User: The target is a DNA-binding MarR family transcriptional regulator from Chelatococcaceae: MSTDGVTDGVADGDEPKLNLQSYLPYRMAVLSEVVAQGLARQHLNRFHIAIPEWRVLATLGAFSPLTAKAIGQHSRMHKTKVSRAVTALEARSLLRSEVSPHDRREINLWLSEEGQELYRQIVPLAHAYQAEIVAGIDPQDLETMTRTMEIIFQRADA

The starting design is a 67-residue minibinder: SENYREVIKAVDYFEEEFKKIKGLSYFEKKPILIHATTVFKYLKDHGKDEKEIKFLEKFRKELKKSL

Computed backbone of the complex, before any changes:
């Protein structure tokens, strides 16, 4: 009688496990959070701008006008986060709006004069922060990273 | 008005982007399409800018085809 070859008795794990250390979607989410929080600590907090508010402000700084829906589509922010950020910015007179004459639920948003001034102050700090976090990285590595991010973005957005 | 003037500036920007549409990445095209759609609806709502509206129809169509 040979051993039955039944060596399937010891399993060190009986459930599938996700290794978060190597799971790219998780790693990308954590990286994004760390990078955003660094910008907030160094620059945004002294302007009393939360990260969601900065994302709305920056989106409108580059792409005005947009509706709140379009901001959410553009920035991939949940509808409730966009709404709260818009409300906070409006309370500070940083946005101006125009209701659509054909659909009163559609509100076009621009930066106000004060919002444009605040955006103009933060932009060079945002550029400096980007330069800081990529300093010393081989330019070819940054180029490869950018191309790879584009591929992943297209696959995930499909 | 100031709102209208900024909308027309956006159309000027889209005209420049159209010249180089083949060089735009997916990451660049998607936000531009969203913005152009908002501007298109704004001009249609205000009714006077037929040349710009016609341009935006063509631009949006070409962006959608390339996505």
């Amino acid at each position: 009688m040979s051993t039955d070859g039944v060596t399937d008795g010891v399993a060190d794990g009986d459930e599938p496990k996700l290794n978060l250390q190597s799971y790219l979607p998780y790693r990308m989410a954590v990286l994004s959070e760390v990078v955003a929080q660094g910008l907030a600590r160094q620059h945004l907090n002294r302007f009393h701008i939360a990260i969601p508010e900065w994302r709305v402000l920056a989106t409108l700084g580059a792409f005005s006008p947009l509706t709140a829906k379009a901001i959410g589509q553009h920035s991939r922010m949940h509808k409730t986060k966009v709404s709260r950020a818009v409300t906070a910015l409006e309370a500070r007179s940083l946005l101006r709006s125009e209701v659509s004459p054909h659909d009163r639920r559609e509100i076009n948003l621009w930066l106000s004069e004060e919002g444009q001034e605040l955006y103009r102050q933060i932009v060079p700090l945002a550029h400096a922060y980007q330069a800081e976090i990529v300093a010393g990285i081989d330019p070819q590595d940054l180029e490869t990273m950018t191309r790879t991010m584009e591929i992943i973005f297209q696959r995930a957005d499909a | 008005s100031e709102n209208y003037r900024e909308v027309i500036k956006a159309v000027d920007y889209f005209e420049e982007e159209f010249k180089k549409i083949k060089g735009l990445s997916y990451f660049e095209k998607k936000p531009i399409l969203i913005h152009a759609t908002t501007v298109f609806k704004y001009l249609k709502d205000h009714g006077k800018d037929e040349k710009e509206i016609k341009f935006l129809e063509k631009f949006r169509k070409e962006l959608k085809k390339s996505l």

How does it sit?

Reply: Every structure and outcome here is a computed prediction, not a measurement. The binder's first helix meets target Pro65, Arg96, Glu98 and Trp110. Its second runs from target Phe153 and Asp157, across the Phe63 to His74 stretch, to Glu98 and His102. Each mutant alters the best binder so far, the template.

User: Quick sanity check on alanine in place of Val7 and methionine in place of both Lys41 and Tyr42: gain, loss, or wash?

Reply: A large predicted loss. Met42 still rests on target Trp110 but lacks the hydroxyl that bonded to Glu98, and the smaller Ala7 only grazes target Pro65. Met41's new contact with target His102 apparently cannot compensate.

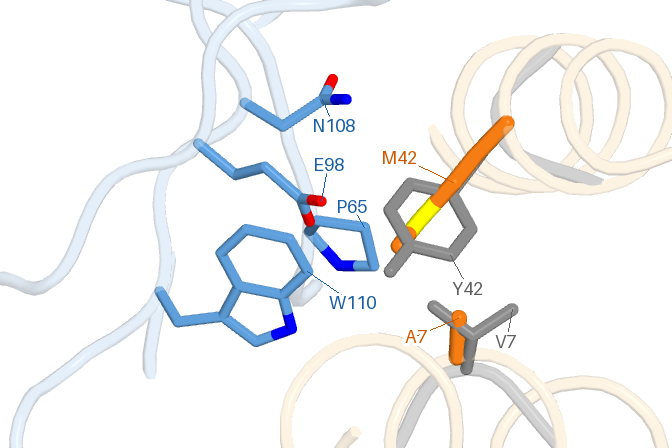
Methionine in place of Tyr42 and alanine in place of Val7 near target Pro65, Glu98 and Trp110, with old side chains gray, new ones orange and target residues blue. Each close-up shows one of several predicted models, with close polar atoms joined by dashes; some don't hold up in repeat predictions, and the text doesn't count them.

User: What's the verdict on arginine in place of Glu2, tryptophan in place of Phe27 and lysine in place of Glu28?

Reply: Favourable: predicted binding improves, and this becomes the template. The larger Trp27 keeps target Phe153, spreads onto Met149 and Glu150, and adds a hydrogen bond. That may outweigh placing Arg2 beside the target's positive Arg96, though no change is isolated. Lys28 makes no lasting contact.

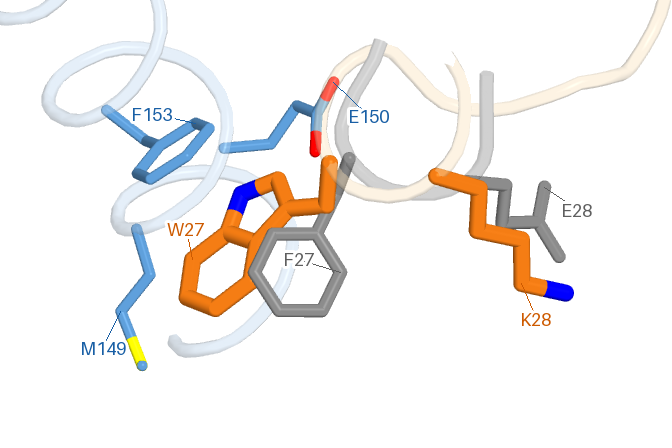
Tryptophan in place of Phe27 and lysine in place of Glu28, with target Met149, Glu150 and Phe153.

User: Evaluate lysine in place of Arg2, glutamate in place of Tyr26 and leucine in place of Tyr42: better binder, worse binder, or equivalent?

Reply: A far worse binder, as modelled. The tyrosines' hydrogen bonds to target Asp157 and Glu98 disappear, and Glu26 brings negative charge to an already acidic patch, probably a further cost.

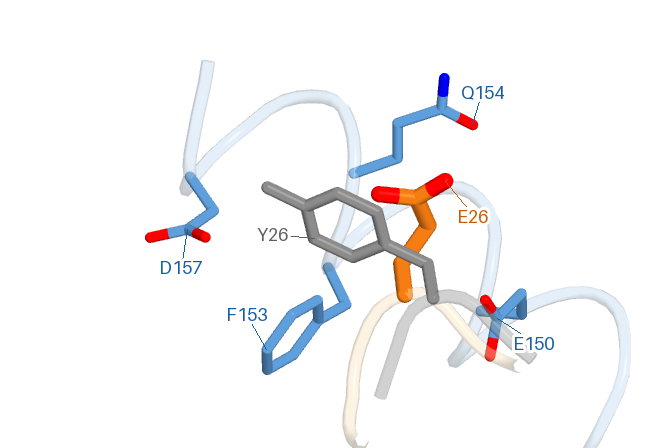
Glutamate in place of Tyr26, with target Phe153, Gln154 and Asp157.

User: Proline in place of Glu6, lysine in place of Val7 and methionine in place of Lys30: gain, loss, or wash?

Reply: A large computed loss. The binder shifts, losing salt bridges to target Arg96 and Asp157 and Val7's packing against target Pro65. Proline may also distort the first helix.

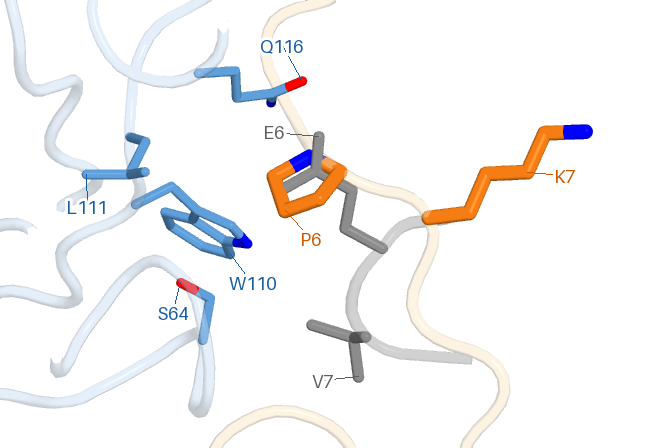
Proline in place of Glu6 and lysine in place of Val7 near target Trp110, with the old binder overlaid on the new pose.

User: What's the verdict on asparagine in place of Ser25, histidine in place of Trp27 and leucine in place of His35?

Reply: Unfavourable, with much weaker predicted binding. No reliable placement emerges, so the new contacts are unknown. In the template, His35 hydrogen-bonds to the backbone of target Ser64, which leucine's side chain cannot do.

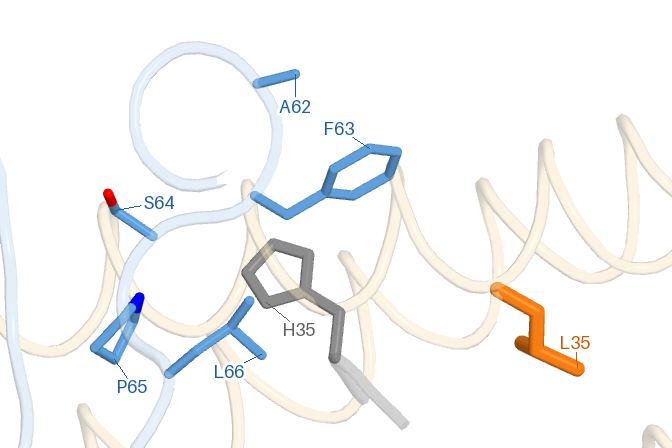
Leucine in place of His35, overlaid on the template's pose near target Phe63, Ser64 and Leu66.

User: Evaluate tyrosine in place of Trp27, arginine in place of Tyr42 and leucine in place of Asp45.

Reply: Predicted to be far worse. Arg42 forms a salt bridge with target Glu98 but leaves Trp110. Tyr27 drops the hydrogen bonds to target Glu150, and nonpolar Leu45 those to target Ser100 and His102.

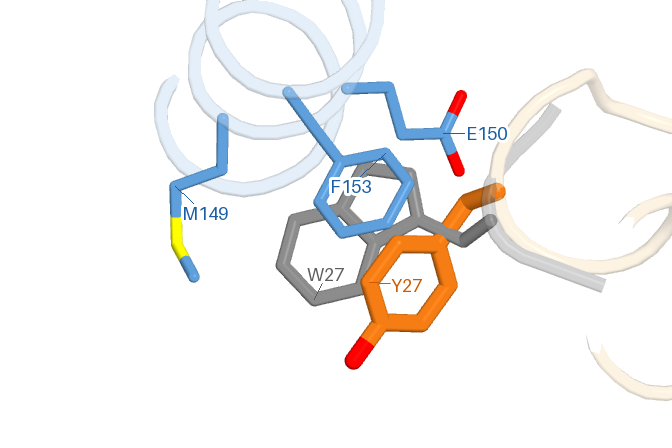
Tyrosine in place of Trp27, with target Met149, Glu150 and Phe153.

User: Quick check on glutamate in place of Asn3 and asparagine in place of both Tyr26 and His35?

Reply: A large predicted loss. Both asparagines seem too short: Asn26 misses target Phe153 and Asp157, and Asn35 misses target Ser64. Glu3 pairs with target Arg96, but binder Glu6 loses its own bridge there.

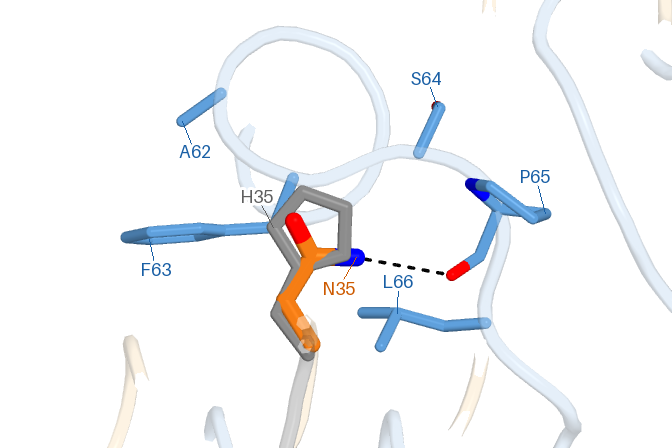
Asparagine in place of His35, with target Phe63, Ser64 and Leu66.

User: What's the verdict on alanine in place of Glu6, leucine in place of His35 and glutamate in place of Asp45?

Reply: Unfavourable, with far weaker binding expected. The binder cannot be placed with confidence. Removing the side chains that bond to target Arg96 and Ser64 is a plausible cause.

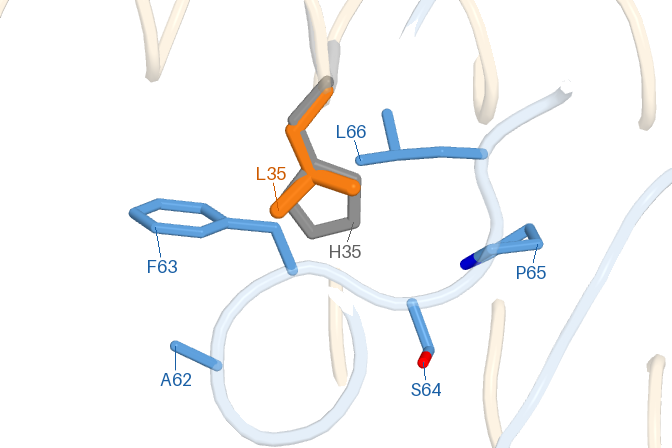
Leucine in place of His35, superimposed on the template's pose beside target Phe63 and Ser64.

User: Evaluate glutamine in place of Arg2, asparagine in place of Glu6 and leucine in place of Ile34.

Reply: A worse binder, by prediction. Neutral Asn6 gives up the salt bridge to target Arg96, which Gln2 only brushes. Leu34, branched differently from isoleucine, keeps target Gln73 and His74 but loses Ala70.

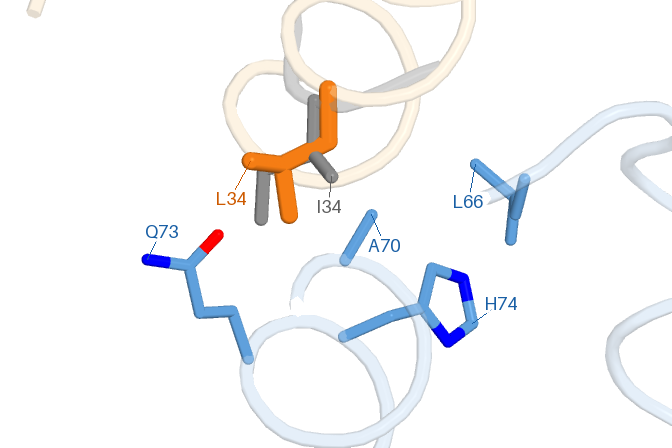
Leucine in place of Ile34, with target Ala70, Gln73 and His74.

User: Glutamate in place of both Lys30 and Ile34, and isoleucine in place of Tyr42: gain, loss, or wash?

Reply: A large modelled loss. There is no trustworthy arrangement to inspect. Judging from the template, Glu30 could repel target Asp157, Glu34 puts charge into a packing site, and Ile42 cannot hydrogen-bond to target Glu98.

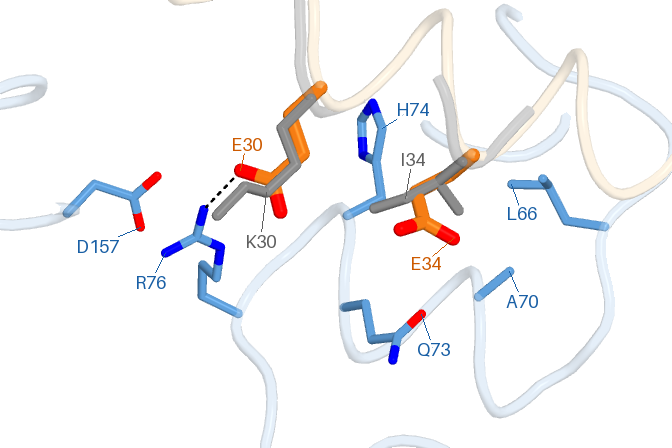
Glutamate in place of Ile34 and Lys30, with target Ala70, His74, Arg76 and Asp157.

User: What's the verdict on glutamine in place of Pro31, valine in place of Ile32 and valine in place of Thr38?

Reply: Favourable: computed binding improves, making this the template. Val38 offers a methyl where threonine had a hydroxyl, plausibly suiting the target's nonpolar Pro65 and Leu66. Gln31 reaches target Phe63 as well as His74, and removing proline may steady the helix. Val32 stays off the interface. Elsewhere, binder Lys41 pairs with target Glu106, while Trp27 loses some packing. The credit cannot be divided.

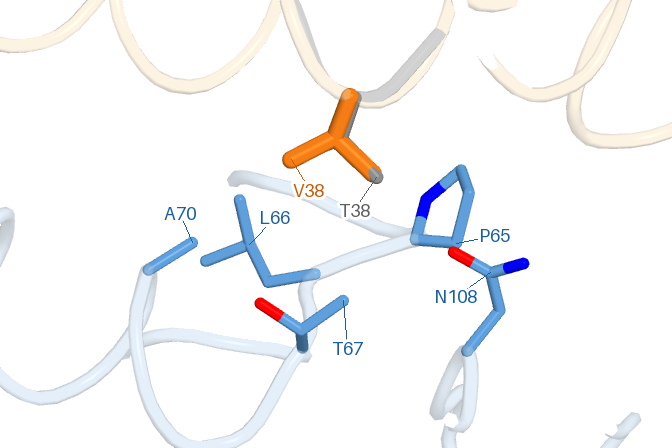
Valine in place of Thr38, with target Pro65 and Leu66.

User: Evaluate alanine in place of Val7, threonine in place of Ser25 and isoleucine in place of Val32.

Reply: About equivalent in the predictions, so the template stays. Ala7 and Thr25 preserve contact with target Pro65 and Glu150, respectively. Binder Val39 gains packing on target Pro65, while Gln31 and Lys41 lose their target partners.

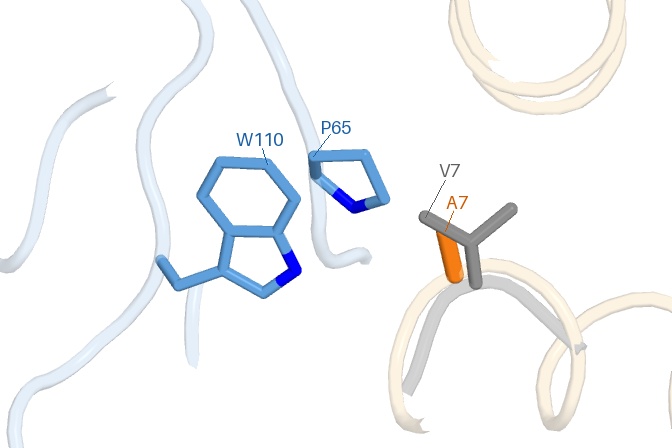
Alanine in place of Val7, with target Pro65 and Trp110.

User: Quick check on phenylalanine in place of Tyr13, threonine in place of Ser25 and arginine in place of His46?

Reply: A predicted gain, and all three enter the template. Arg46 turns a hydrogen bond with target Glu98 into a salt bridge and leans on Pro101. That is the likeliest explanation, though unproven, since Phe13 has no steady partner and Thr25 meets target Glu150 as serine did.

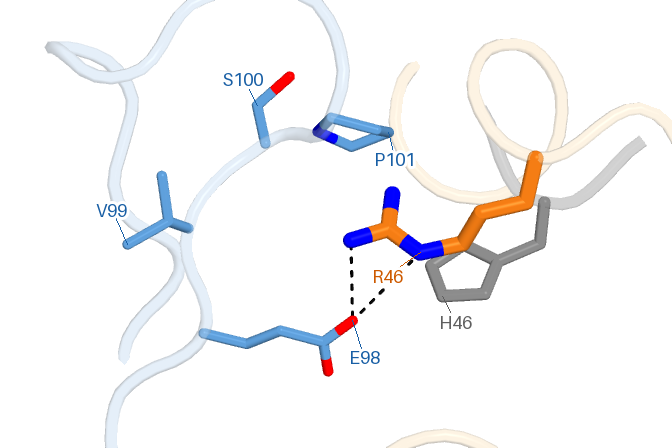
Arginine in place of His46, with target Glu98 and Pro101.

User: What's the verdict on arginine in place of Glu6, tyrosine in place of His35 and phenylalanine in place of Tyr42?

Reply: Unfavourable, with weaker modelled binding. Tyr35 retains histidine's contacts, so suspicion falls on the others: Arg6 forfeits the bridge to target Arg96, and Phe42, lacking a hydroxyl, lets go of target Glu98.

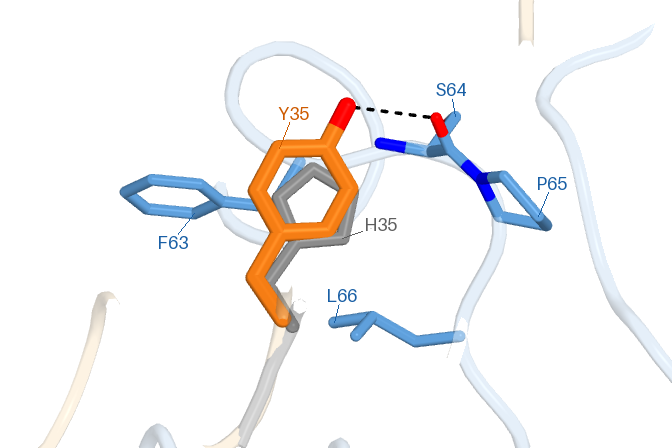
Tyrosine in place of His35, with target Phe63, Ser64 and Leu66.

User: Evaluate proline in place of Tyr26, leucine in place of Val39 and glutamate in place of Arg46.

Reply: A worse binder, as computed. Pro26 loses target Phe153 and Asp157, and the charge reversal at Glu46 breaks the bridge to target Glu98. Leu39's closer packing against target Pro65 seems insufficient to offset this.

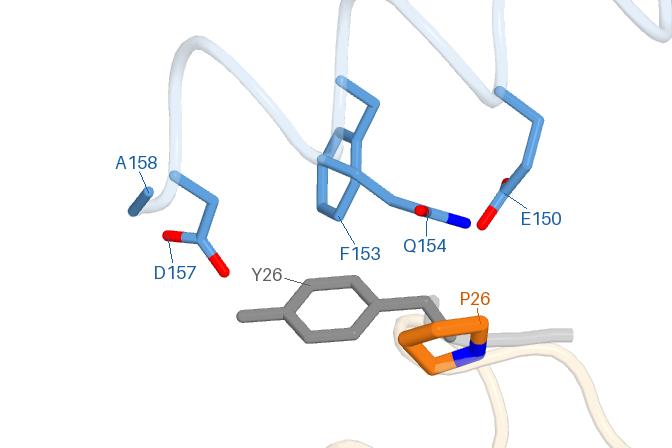
Proline in place of Tyr26, with target Phe153, Gln154 and Asp157.

User: Glutamate in place of Ala10, threonine in place of Val39 and aspartate in place of Lys41: gain, loss, or wash?

Reply: A predicted loss. Asp41 faces target Glu106 with the same charge, probably turning attraction into repulsion. The other two positions have little contact before or after.

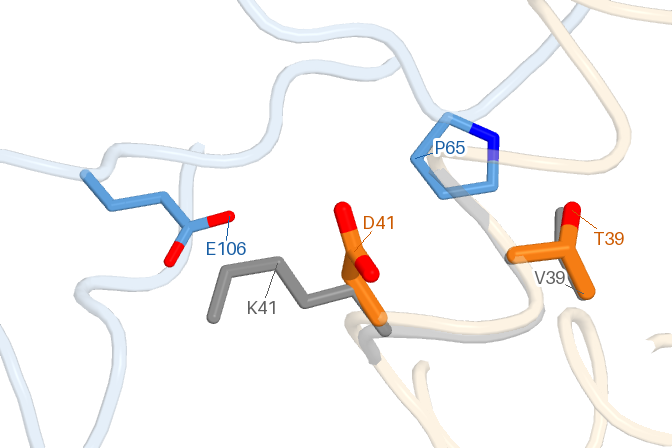
Aspartate in place of Lys41 and threonine in place of Val39, with target Pro65 and Glu106.

User: What's the verdict on arginine in place of Asn3, asparagine in place of Ile34 and tyrosine in place of Arg46?

Reply: Unfavourable: expected binding weakens. Asn34 hydrogen-bonds to target Ala70 and His74 but packs less, and the bridge to target Glu98 passes from binder position 46 to Arg3. Lys41's bridge to target Glu106 also goes. The new polar bonds may not repay the cost of shedding water.

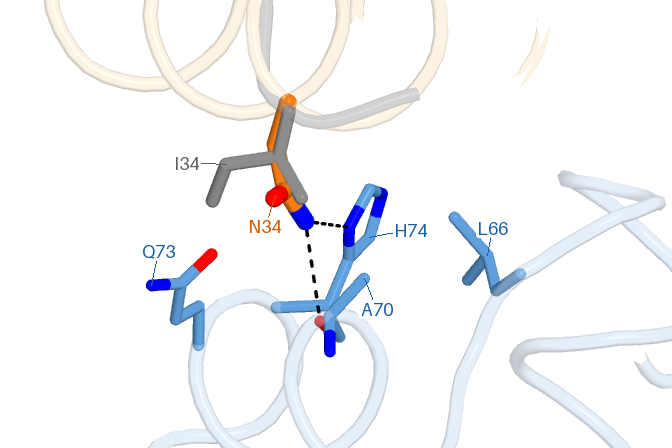
Asparagine in place of Ile34, with target Ala70, Gln73 and His74.

User: Evaluate histidine in place of Lys28, leucine in place of Ile34 and asparagine in place of Asp45.

Reply: Predicted to be worse. His28 gains target Phe63, but Leu34 again misses target Ala70. Asn45 keeps its hydrogen bonds yet leaves target Pro101, and neighbouring Arg46 loses its bridge to target Glu98.

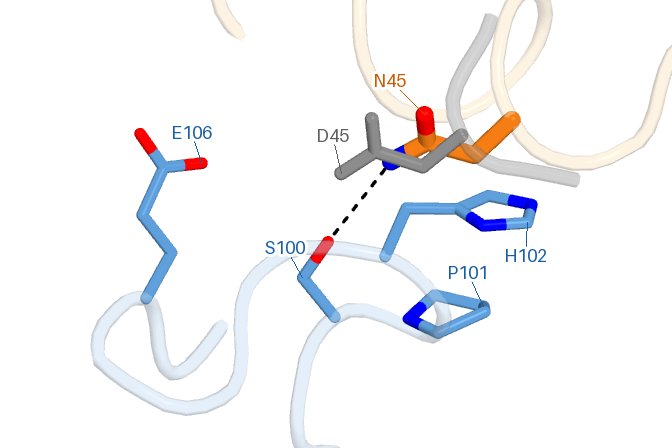
Asparagine in place of Asp45, with target Ser100, Pro101 and His102.

User: Quick check on arginine in place of Ala10, methionine in place of Val38 and serine in place of Asp45?

Reply: A large computed loss. The longer Met38 trades target Pro65 for Ala70, possibly disturbing binder His35, which loses target Leu66. Ser45 drops the hydrogen bond to target Ser100. Arg10's new bond to the backbone of target Ala62 does not rescue the mutant.

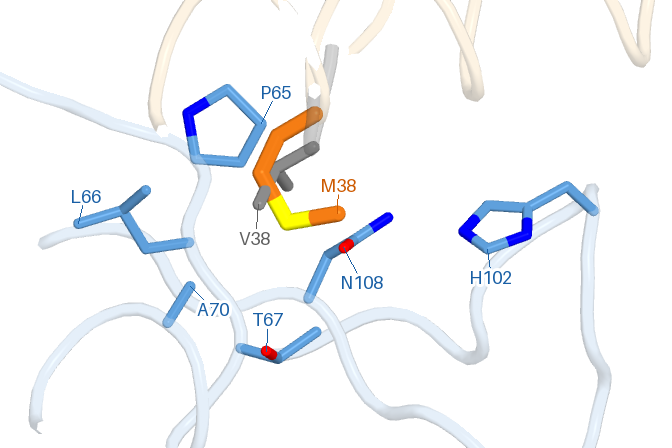
Methionine in place of Val38, with target Pro65, Leu66 and Ala70.

User: Which design comes out best?

Reply: The current template, predicted to bind far better than the start: SRNYREVIKAVDFFEEEFKKIKGLTYWKKKQVLIHATVVFKYLKDRGKDEKEIKFLEKFRKELKKSL

It carries forward Arg2, Phe13, Thr25, Trp27, Lys28, Gln31, Val32, Val38 and Arg46.

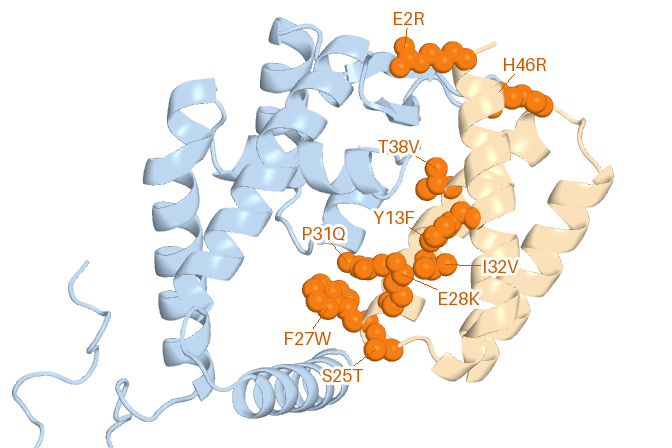
The final complex, with the target pale blue, the binder pale orange and side chains that differ from the start as orange spheres.

User: What does this target want from a binder?

Reply: The changes come in groups, so single-position lessons are inferences. In the centre, the predictions favour compact, branched nonpolar side chains: Ile34 against target Ala70 and His74, and Val38 against target Pro65 and Leu66. Beside them, His35 supplies a ring that also hydrogen-bonds to target Ser64.

On either side, they favour aromatics: Trp27 on target Phe153, and Tyr26 and Tyr42, which pack while bonding to target Asp157 and Glu98. Around these, binder Glu6, Lys30, Lys41 and Arg46 complement the charges of target Arg96, Asp157, Glu106 and Glu98, respectively, while binder Asn3 and Asp45 add hydrogen bonds.

The predictions disfavour reversing those paired charges, replacing either interface tyrosine, putting leucine at binder position 35 or lengthening position 38. Even conservative substitutes for Ile34 or Asp45 appear only in mutants expected to bind more weakly.